Client: My target is a STAS/SEC14 domain-containing protein from Hymenobacter.

Target sequence: MLTYSFTHPDGREYCRAEYNETDHWLQATWKGVVTTPDGQHGAAAMVQQLHLSQVPYLLNDNSQVLGPWFDSVDWLQRIWAPQTERLGLRYVAHVLQPHTEDDLGLLLQHNPFAGKFELQFFSTLADAAMWLRDCQRLDAQRGLQAPPPRATTA

Starting minibinder: MTAEEKALKLLKIYSKNGYLTKEEAKEMIEARFEFHGDEIKITFFGDDYPLVKVEDFDDDEILFYALVFVLGELNRRR

In silico complex, binder last:
Amino acid sequence: MLTYSFTHPDGREYCRAEYNETDHWLQATWKGVVTTPDGQHGAAAMVQQLHLSQVPYLLNDNSQVLGPWFDSVDWLQRIWAPQTERLGLRYVAHVLQPHTEDDLGLLLQHNPFAGKFELQFFSTLADAAMWLRDCQRLDAQRGLQAPPPRATTA
Amino acid sequence: MTAEEKALKLLKIYSKNGYLTKEEAKEMIEARFEFHGDEIKITFFGDDYPLVKVEDFDDDEILFYALVFVLGELNRRR
Repeated sequence: MLTYSFTHPDGREYCRAEYNETDHWLQATWKGVVTTPDGQHGAAAMVQQLHLSQVPYLLNDNSQVLGPWFDSVDWLQRIWAPQTERLGLRYVAHVLQPHTEDDLGLLLQHNPFAGKFELQFFSTLADAAMWLRDCQRLDAQRGLQAPPPRATTA
Repeated sequence: MTAEEKALKLLKIYSKNGYLTKEEAKEMIEARFEFHGDEIKITFFGDDYPLVKVEDFDDDEILFYALVFVLGELNRRR
């Protein structure tokens, strides 16, 4: 599975977008100061990985982000969310950066992804991963039940 | 310069710089556009999107679609 790694000219990696081969979900890890253009690079890589993997689970890890997360809630709602929903994204676990009360309040107040996929926030990577494993377990249980009748195909 | 030659030049620029400017992203999308007149067909990952005009995209859309295209092409050429 393809890994995208984005670095600033000084060699500092600010985003790694990869398929987690152990847990079978997409994982984006952000580090340091992330500008709006930087965020758009990682967002585009996630679209590529959703297409390649066809998995509906994303862990977005901001625990090592410094300063404000990129200021594009409108952009994410208008552009990224419809594309990722179309590609089958259903669950997003977001690991908060330290001291994130302002960002969390904004996201909760204006949840730009309502109706597209389920977004949950966590203080730790471990809790986010546990929640995604629970989502996978529930999906597997639903898949073990009788599926709905297939629609006629062309 | 053909649309394919323009696209390859822009891929080289992105590979060297790690970014496309707004003007380069616009040029990338327009190079793909030339096969469809003043409309663009955005094909993501085997699905066809309706044709749209470049003038209907805002700058964020142009940059995003250019980045998705560039990352896909770099992956195909690795």

Consultant: Every structure and effect on binding here is computed, not measured.

Client: Binder Leu67 rests against target Gln40 and His41, and binder Gly72 grazes target Gln48. What is the net effect of L67V with G72A?

Consultant: Probably a loss in predicted binding, so the start remains the working design. The variant has no reliable pose. Valine may reach less far, or alanine may crowd Gln48.

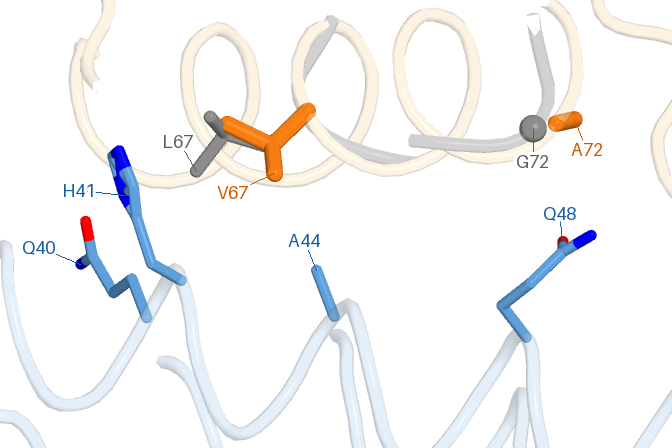
L67V and G72A, with old side chains gray, new ones orange, and target Gln40, His41, Ala44 and Gln48 blue. In every panel, a dashed line is a polar contact in that particular model; the discussion ignores those that don't recur across predictions.

Client: Binder Tyr19 and Leu63 only brush target His41 and Gln40, respectively. Predict the consequence of Y19K with L63E for engagement.

Consultant: Essentially no predicted change, so neither is kept. Neither new residue holds a contact. Binder Tyr65 gains a hydrogen bond to target Gln83 while binder Asp60 loses one to target Gln40, perhaps balancing out.

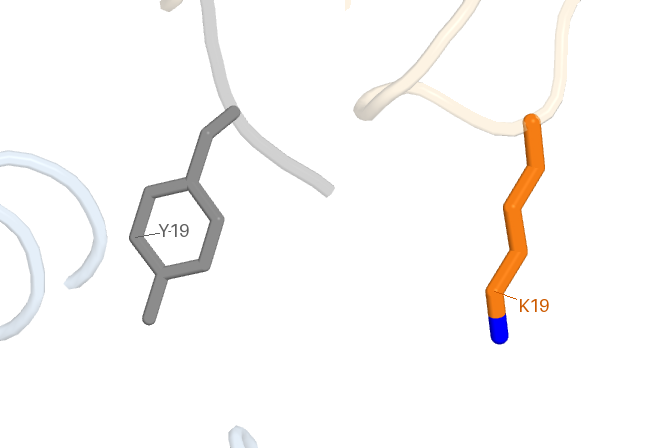
Y19K, with the old binder laid onto the new pose.

Client: Binder Gly18 hydrogen-bonds through its backbone to target His41, and binder Phe45 lies against target Val47, Gln48, His51 and Leu87. Does G18T with F45T weaken or strengthen the grip?

Consultant: It weakens the predicted grip, and the pose is uncertain. Threonine may strain a loop shaped by glycine, or cover less surface than the aromatic ring.

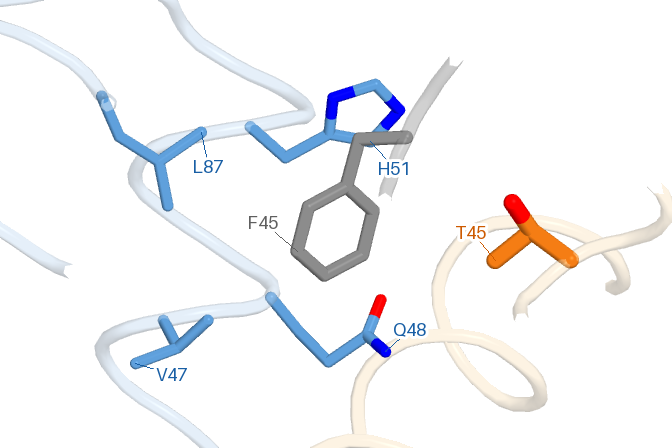
F45T laid onto the earlier pose, with target Val47, Gln48, His51 and Leu87.

Client: Binder Thr43, in helix 3, and Glu55, in a loop, make no lasting target contact. Would ordering T43E with E55D give me a better binder?

Consultant: Yes, it is predicted to be better and becomes the working design. Neither new residue steadily touches the target, so the contacts don't explain the gain.

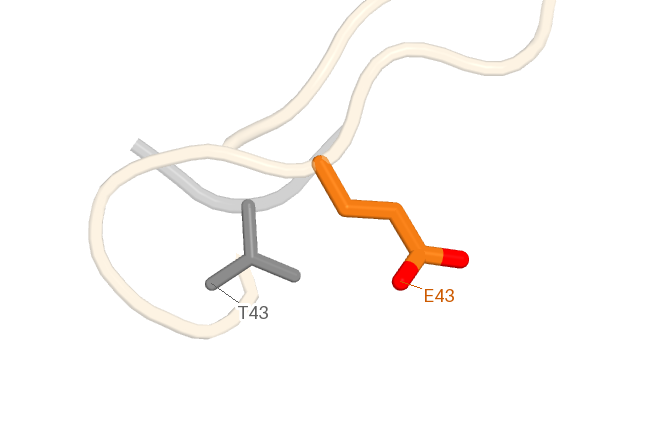
The T43E substitution in the binder.

Client: Binder Ala7, in helix 1, and Asp56, in a loop, also lack stable target contacts. What is the net effect of A7L with D56E?

Consultant: A net gain in predicted binding, and both carry forward. Neither engages the target, and binder Tyr19 eases away from target His41. The cause is unclear from the contacts.

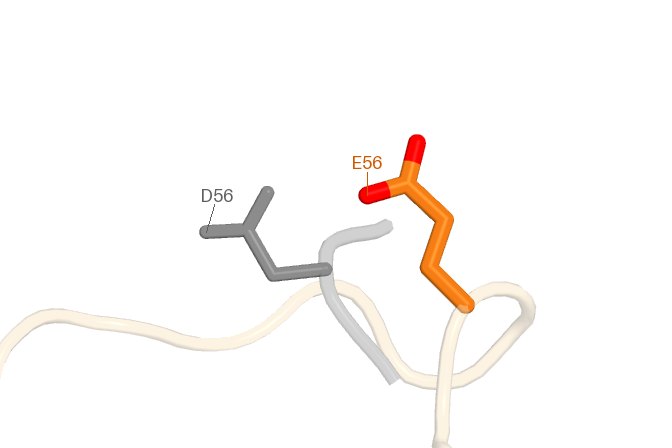
D56E, with the old binder laid onto the new pose.

Client: Predict the consequence of Y14F, Y19N, D47E and V68L together. Target His41 hydrogen-bonds and packs with binder Tyr14 and grazes binder Tyr19. Binder Asp47 brushes target Arg86, while binder Val68 sits on target Ala44 and Val47, with a backbone hydrogen bond to Gln48.

Consultant: Much weaker predicted engagement, with no dependable pose. Losing the Tyr14 hydroxyl or crowding position 68 could be responsible, but the four substitutions cannot be separated.

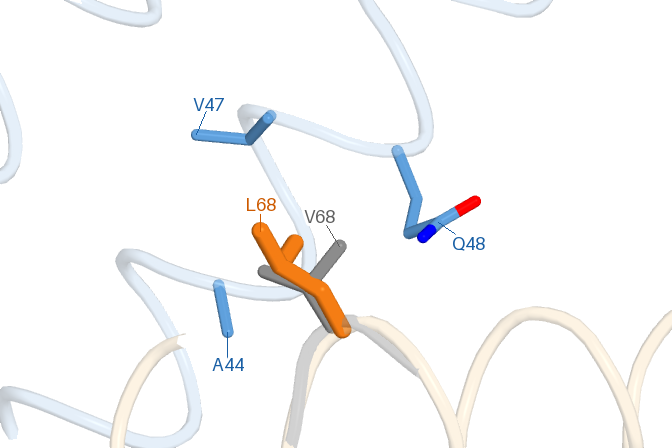
V68L beside target Ala44, Val47 and Gln48.

Client: Binder Asp48, in a loop, makes a backbone hydrogen bond to target Arg86. Does D48W weaken or strengthen the grip?

Consultant: It greatly weakens the modelled grip. Tryptophan finds no stable partner, and neighbouring binder Tyr49 loses its hydrogen bond to target Gln83. Replacing a small acid with a bulky ring may reshape the loop.

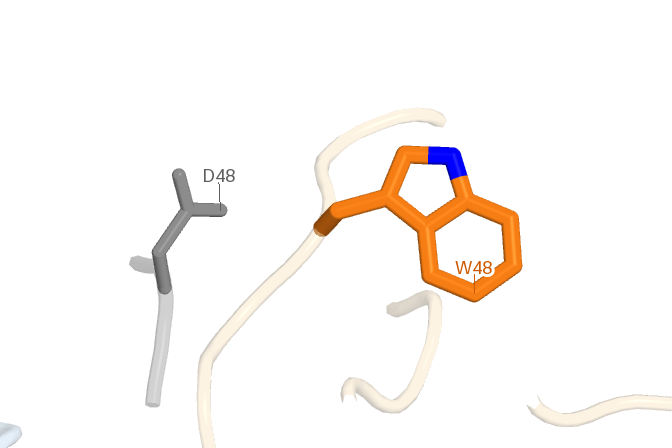
D48W, with the old binder laid onto the new pose.

Client: In binder helix 4, Glu61 leans on target Ile79 and Tyr65 hydrogen-bonds to target Gln83. Would ordering E61Q with Y65M give me a better binder?

Consultant: No, a far worse one is predicted. Binder Gln61 still touches Ile79, but Met65 loses hold of the target. The missing hydroxyl is a plausible cause, though removing the charge at 61 may also matter.

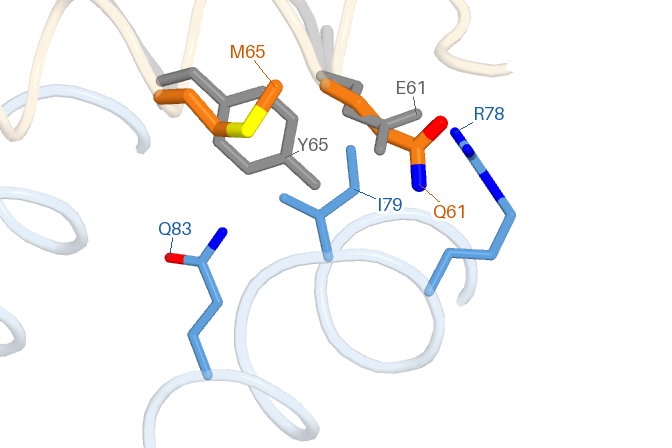
E61Q and Y65M with target Arg78, Ile79 and Gln83.

Client: Binder Asp60 hydrogen-bonds with target Gln40 and Trp75 and lies against that tryptophan, while binder Glu61 meets target Ile79. What is the net effect of D60N with E61V?

Consultant: A large loss in predicted binding, without a trustworthy pose. Both substitutions remove negative charge near target Arg78, which may cost electrostatic attraction.

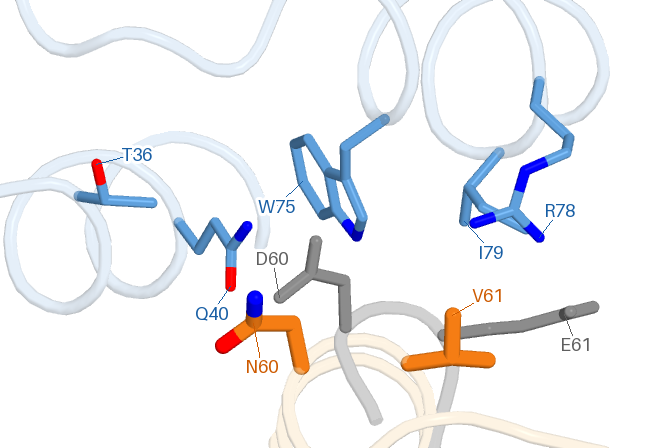
D60N and E61V with target Gln40, Trp75, Arg78 and Ile79.

Client: Binder Leu67 covers target Gln40 and His41. Predict the consequence of L67Q alone.

Consultant: Much weaker engagement is expected, and the variant cannot be placed reliably. Although its partners are polar, leucine probably supplies a well-fitted nonpolar surface. Glutamine is more polar, and the earlier valine is shorter.

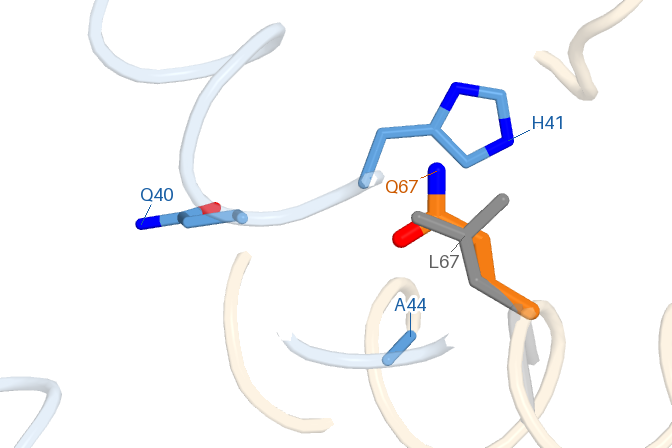
L67Q beside target Gln40, His41 and Ala44.

Client: Binder Val68 nestles against target Ala44 and Val47, its backbone bonded to Gln48. Does V68K weaken or strengthen the grip?

Consultant: It sharply weakens the predicted grip, leaving no clear pose. Lysine likely forces length and charge into a snug nonpolar site. Limited room would also fit the variant containing V68L.

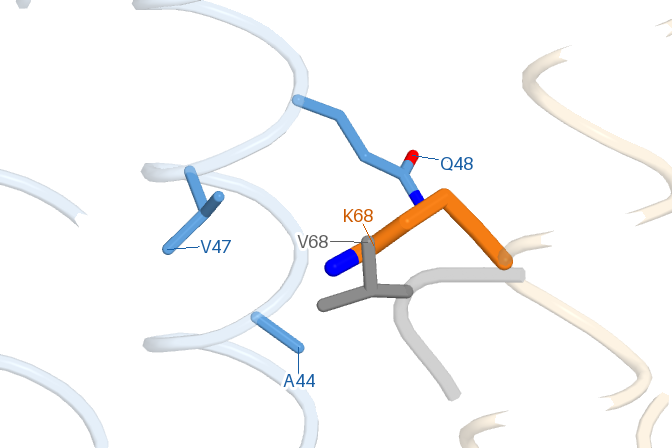
V68K beside target Ala44, Val47 and Gln48.

Client: Binder Leu71, in helix 4, fits against target Tyr4, Phe6, Ala44 and Ala45. Would ordering L71F give me a better binder?

Consultant: No, it is predicted to be far worse. The ring keeps those partners and adds target His41, but binder Tyr49 loses its hydrogen bond to target Gln83, and binder Leu63 leaves target Gln40. Extra bulk here may disturb the fit elsewhere.

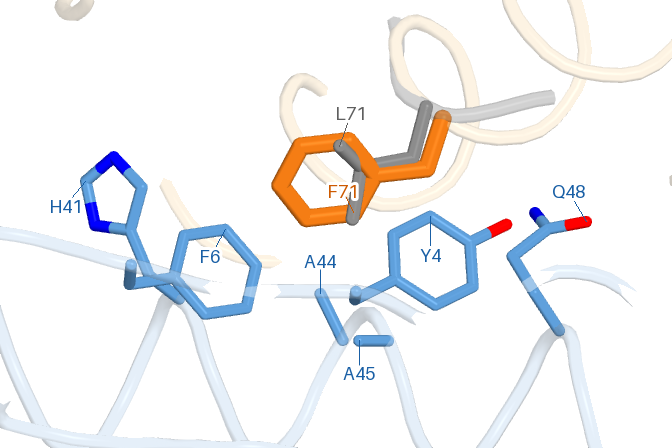
L71F among target Tyr4, Phe6, His41, Ala44 and Ala45.

Client: Binder Tyr14, in helix 1, packs and hydrogen-bonds with target His41, while binder Phe69, in helix 4, has no regular target partner. What is the net effect of Y14W with F69Y?

Consultant: A large predicted loss, with the pose unresolved. Tryptophan may fail to reproduce tyrosine's hydrogen bond, or the new hydroxyl at 69 may upset the binder's own packing.

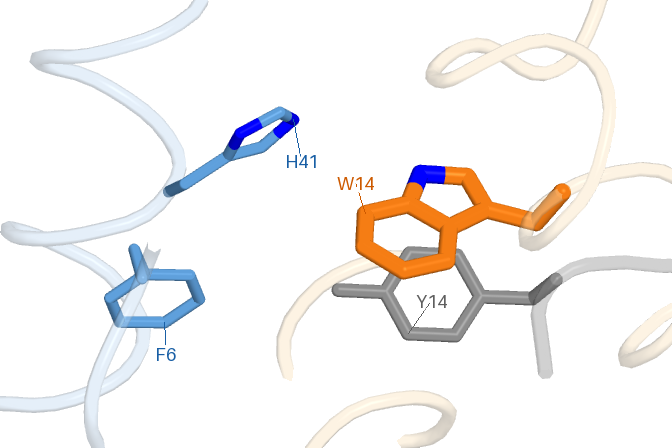
Y14W near target Phe6 and His41.

Client: Binder Asn75, in helix 4, touches target Leu2. Predict the consequence of N75V with Y14T, which again replaces the tyrosine on target His41.

Consultant: Much weaker predicted engagement, and no convincing pose. Threonine is probably too short to reach His41. Every variant replacing Tyr14 fares badly, though each carries other substitutions.

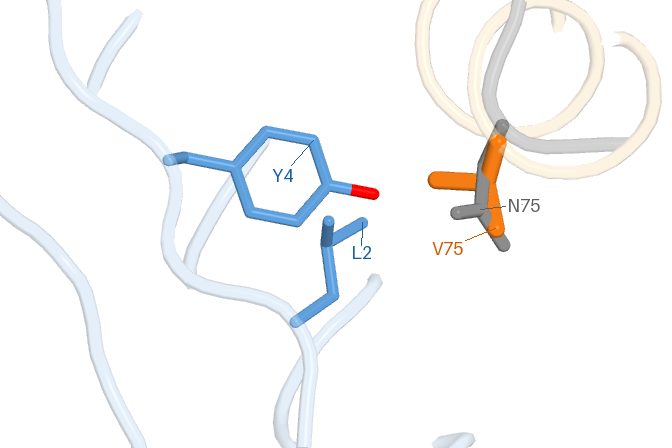
N75V near target Leu2 and Tyr4.

Client: Binder Tyr19 skims target His41 from a loop. Does Y19K alone weaken or strengthen the grip?

Consultant: Neither, the predicted grip is essentially unchanged, and tyrosine stays. Lysine makes no lasting contact, suggesting this position contributes little. Elsewhere, binder Asp60 gains a salt bridge to target Arg78, while binder Phe45 leaves target Val47, Gln48 and His51.

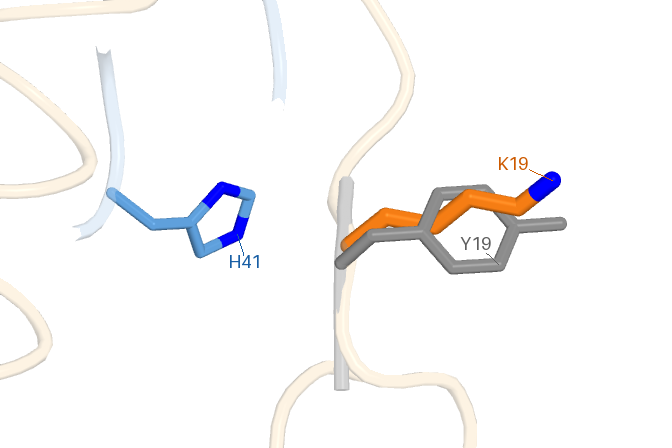
Y19K near target His41.

Client: Binder Phe64, in helix 4, sits among target Ala43, Ala44, Val47, Trp75, Ile79 and Trp80. Would ordering F64Y give me a better binder?

Consultant: Yes, by prediction, and it becomes the working design. Tyrosine keeps most of that packing, trading target Val47 for Gln40 and Gln83. Its new hydrogen bond to Gln83 may explain the gain.

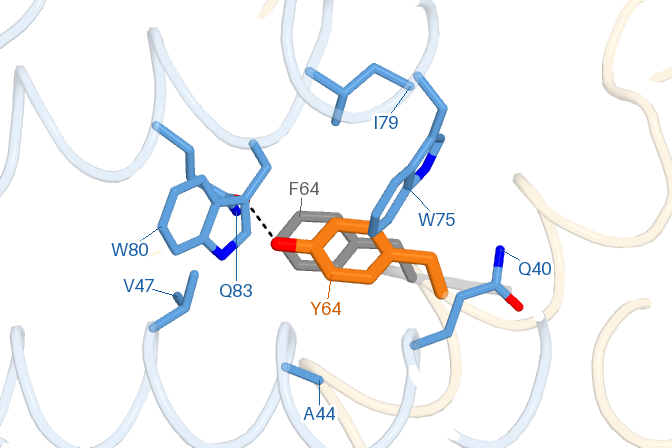
F64Y among target Ala44, Val47, Trp75, Ile79, Trp80 and Gln83.

Client: What is the net effect of L11A, D60E, A66G and N75Q? Binder Leu11 and Ala66 have no consistent target contact, binder Asp60 now meets target Thr36 and Gln40, and binder Asn75 touches target Leu2.

Consultant: A net gain in predicted binding, so all four carry forward. Binder Glu60 lies against target Trp75 and forms a salt bridge with Arg78, while binder Gln75 reaches target Leu2 and Leu52. Binder Ala11 and Gly66 remain uninvolved. Binder Glu43 and Phe44 take over target His51 and Val47 from Phe45. Longer reach at 60 and 75 may help, but no substitution is isolated.

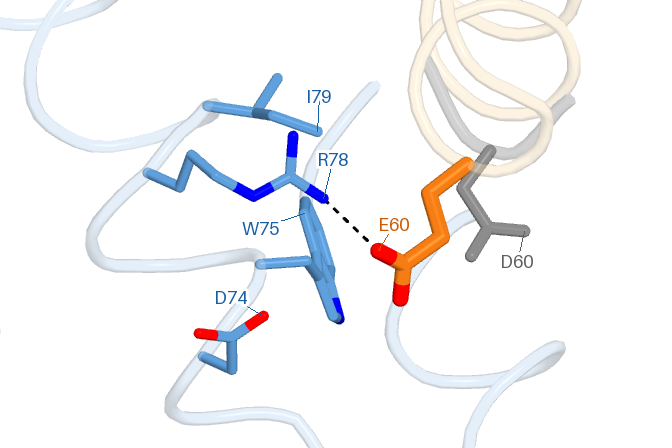
D60E with target Asp74, Trp75, Arg78 and Ile79, the old binder laid onto the new pose.

Client: Binder Tyr64 now contacts target Ala43, Ala44, Trp75, Ile79 and Trp80 and hydrogen-bonds to Gln83. Predict the consequence of reverting it with Y64F.

Consultant: Stronger predicted engagement, and the reversion is kept. Phenylalanine settles against target Val47, Trp75 and Ile79. Binder Tyr65 now hydrogen-bonds to target Gln83, and binder Phe44 moves onto target Gln83 and Leu87. The preferred ring seems to depend on context: the intervening substitutions may make the hydroxyl at 64 unnecessary.

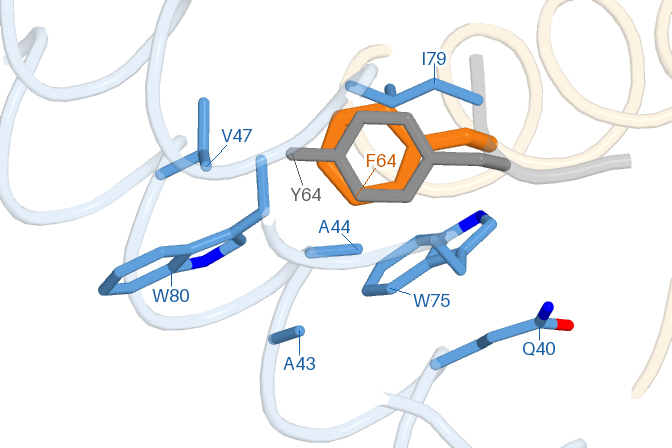
Y64F among target Ala44, Val47, Trp75, Ile79 and Trp80.

Client: Which design is best overall?

Consultant: This working design, which is predicted to bind far better than the start and has a confidently modelled interface. It carries A7L, L11A, T43E, E55D, D56E, D60E, A66G and N75Q.

Final sequence: MTAEEKLLKLAKIYSKNGYLTKEEAKEMIEARFEFHGDEIKIEFFGDDYPLVKVDEFDDEEILFYGLVFVLGELQRRR

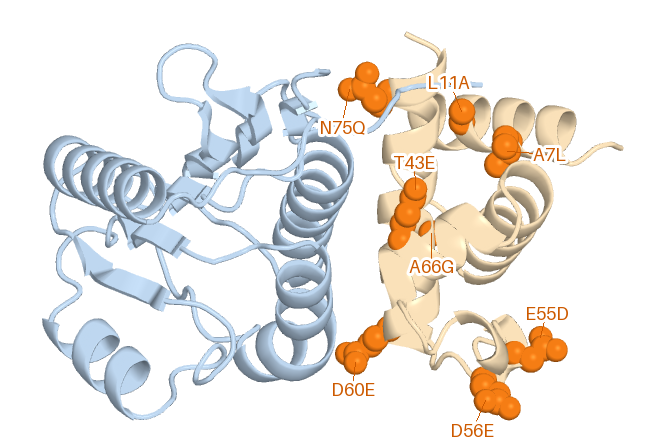
The final complex, with the target pale blue, the binder pale orange, and side chains that differ from the start as orange spheres.

Client: What does this target want from a binder?

Consultant: The predictions favor a closely fitted nonpolar face on binder helix 4. That means an aromatic ring at 64 against target Trp75 and Ile79, leucine at 67 against target His41 and Ala44, compact valine at 68 against target Ala44 and Val47, and leucine at 71 against target Tyr4 and Phe6.

Around that core, they favor binder tyrosines at 14 and 65, hydrogen-bonding to target His41 and Gln83, and acids at 58, 60 and 61 near target Arg78. In the final model, binder Glu43 also pairs with target His51 and Arg150, binder Phe44 covers target His51, Gln83 and Leu87, and binder Gln75 hydrogen-bonds to the backbone of target Leu2, though their separate contributions are unknown.

The predictions argue against polarity at binder position 67, a long charged side chain at 68, and bulky rings at 48 or 71. Less directly, from combined substitutions, they discourage replacing Tyr14 or Tyr65 and neutralizing the acids at 60 and 61.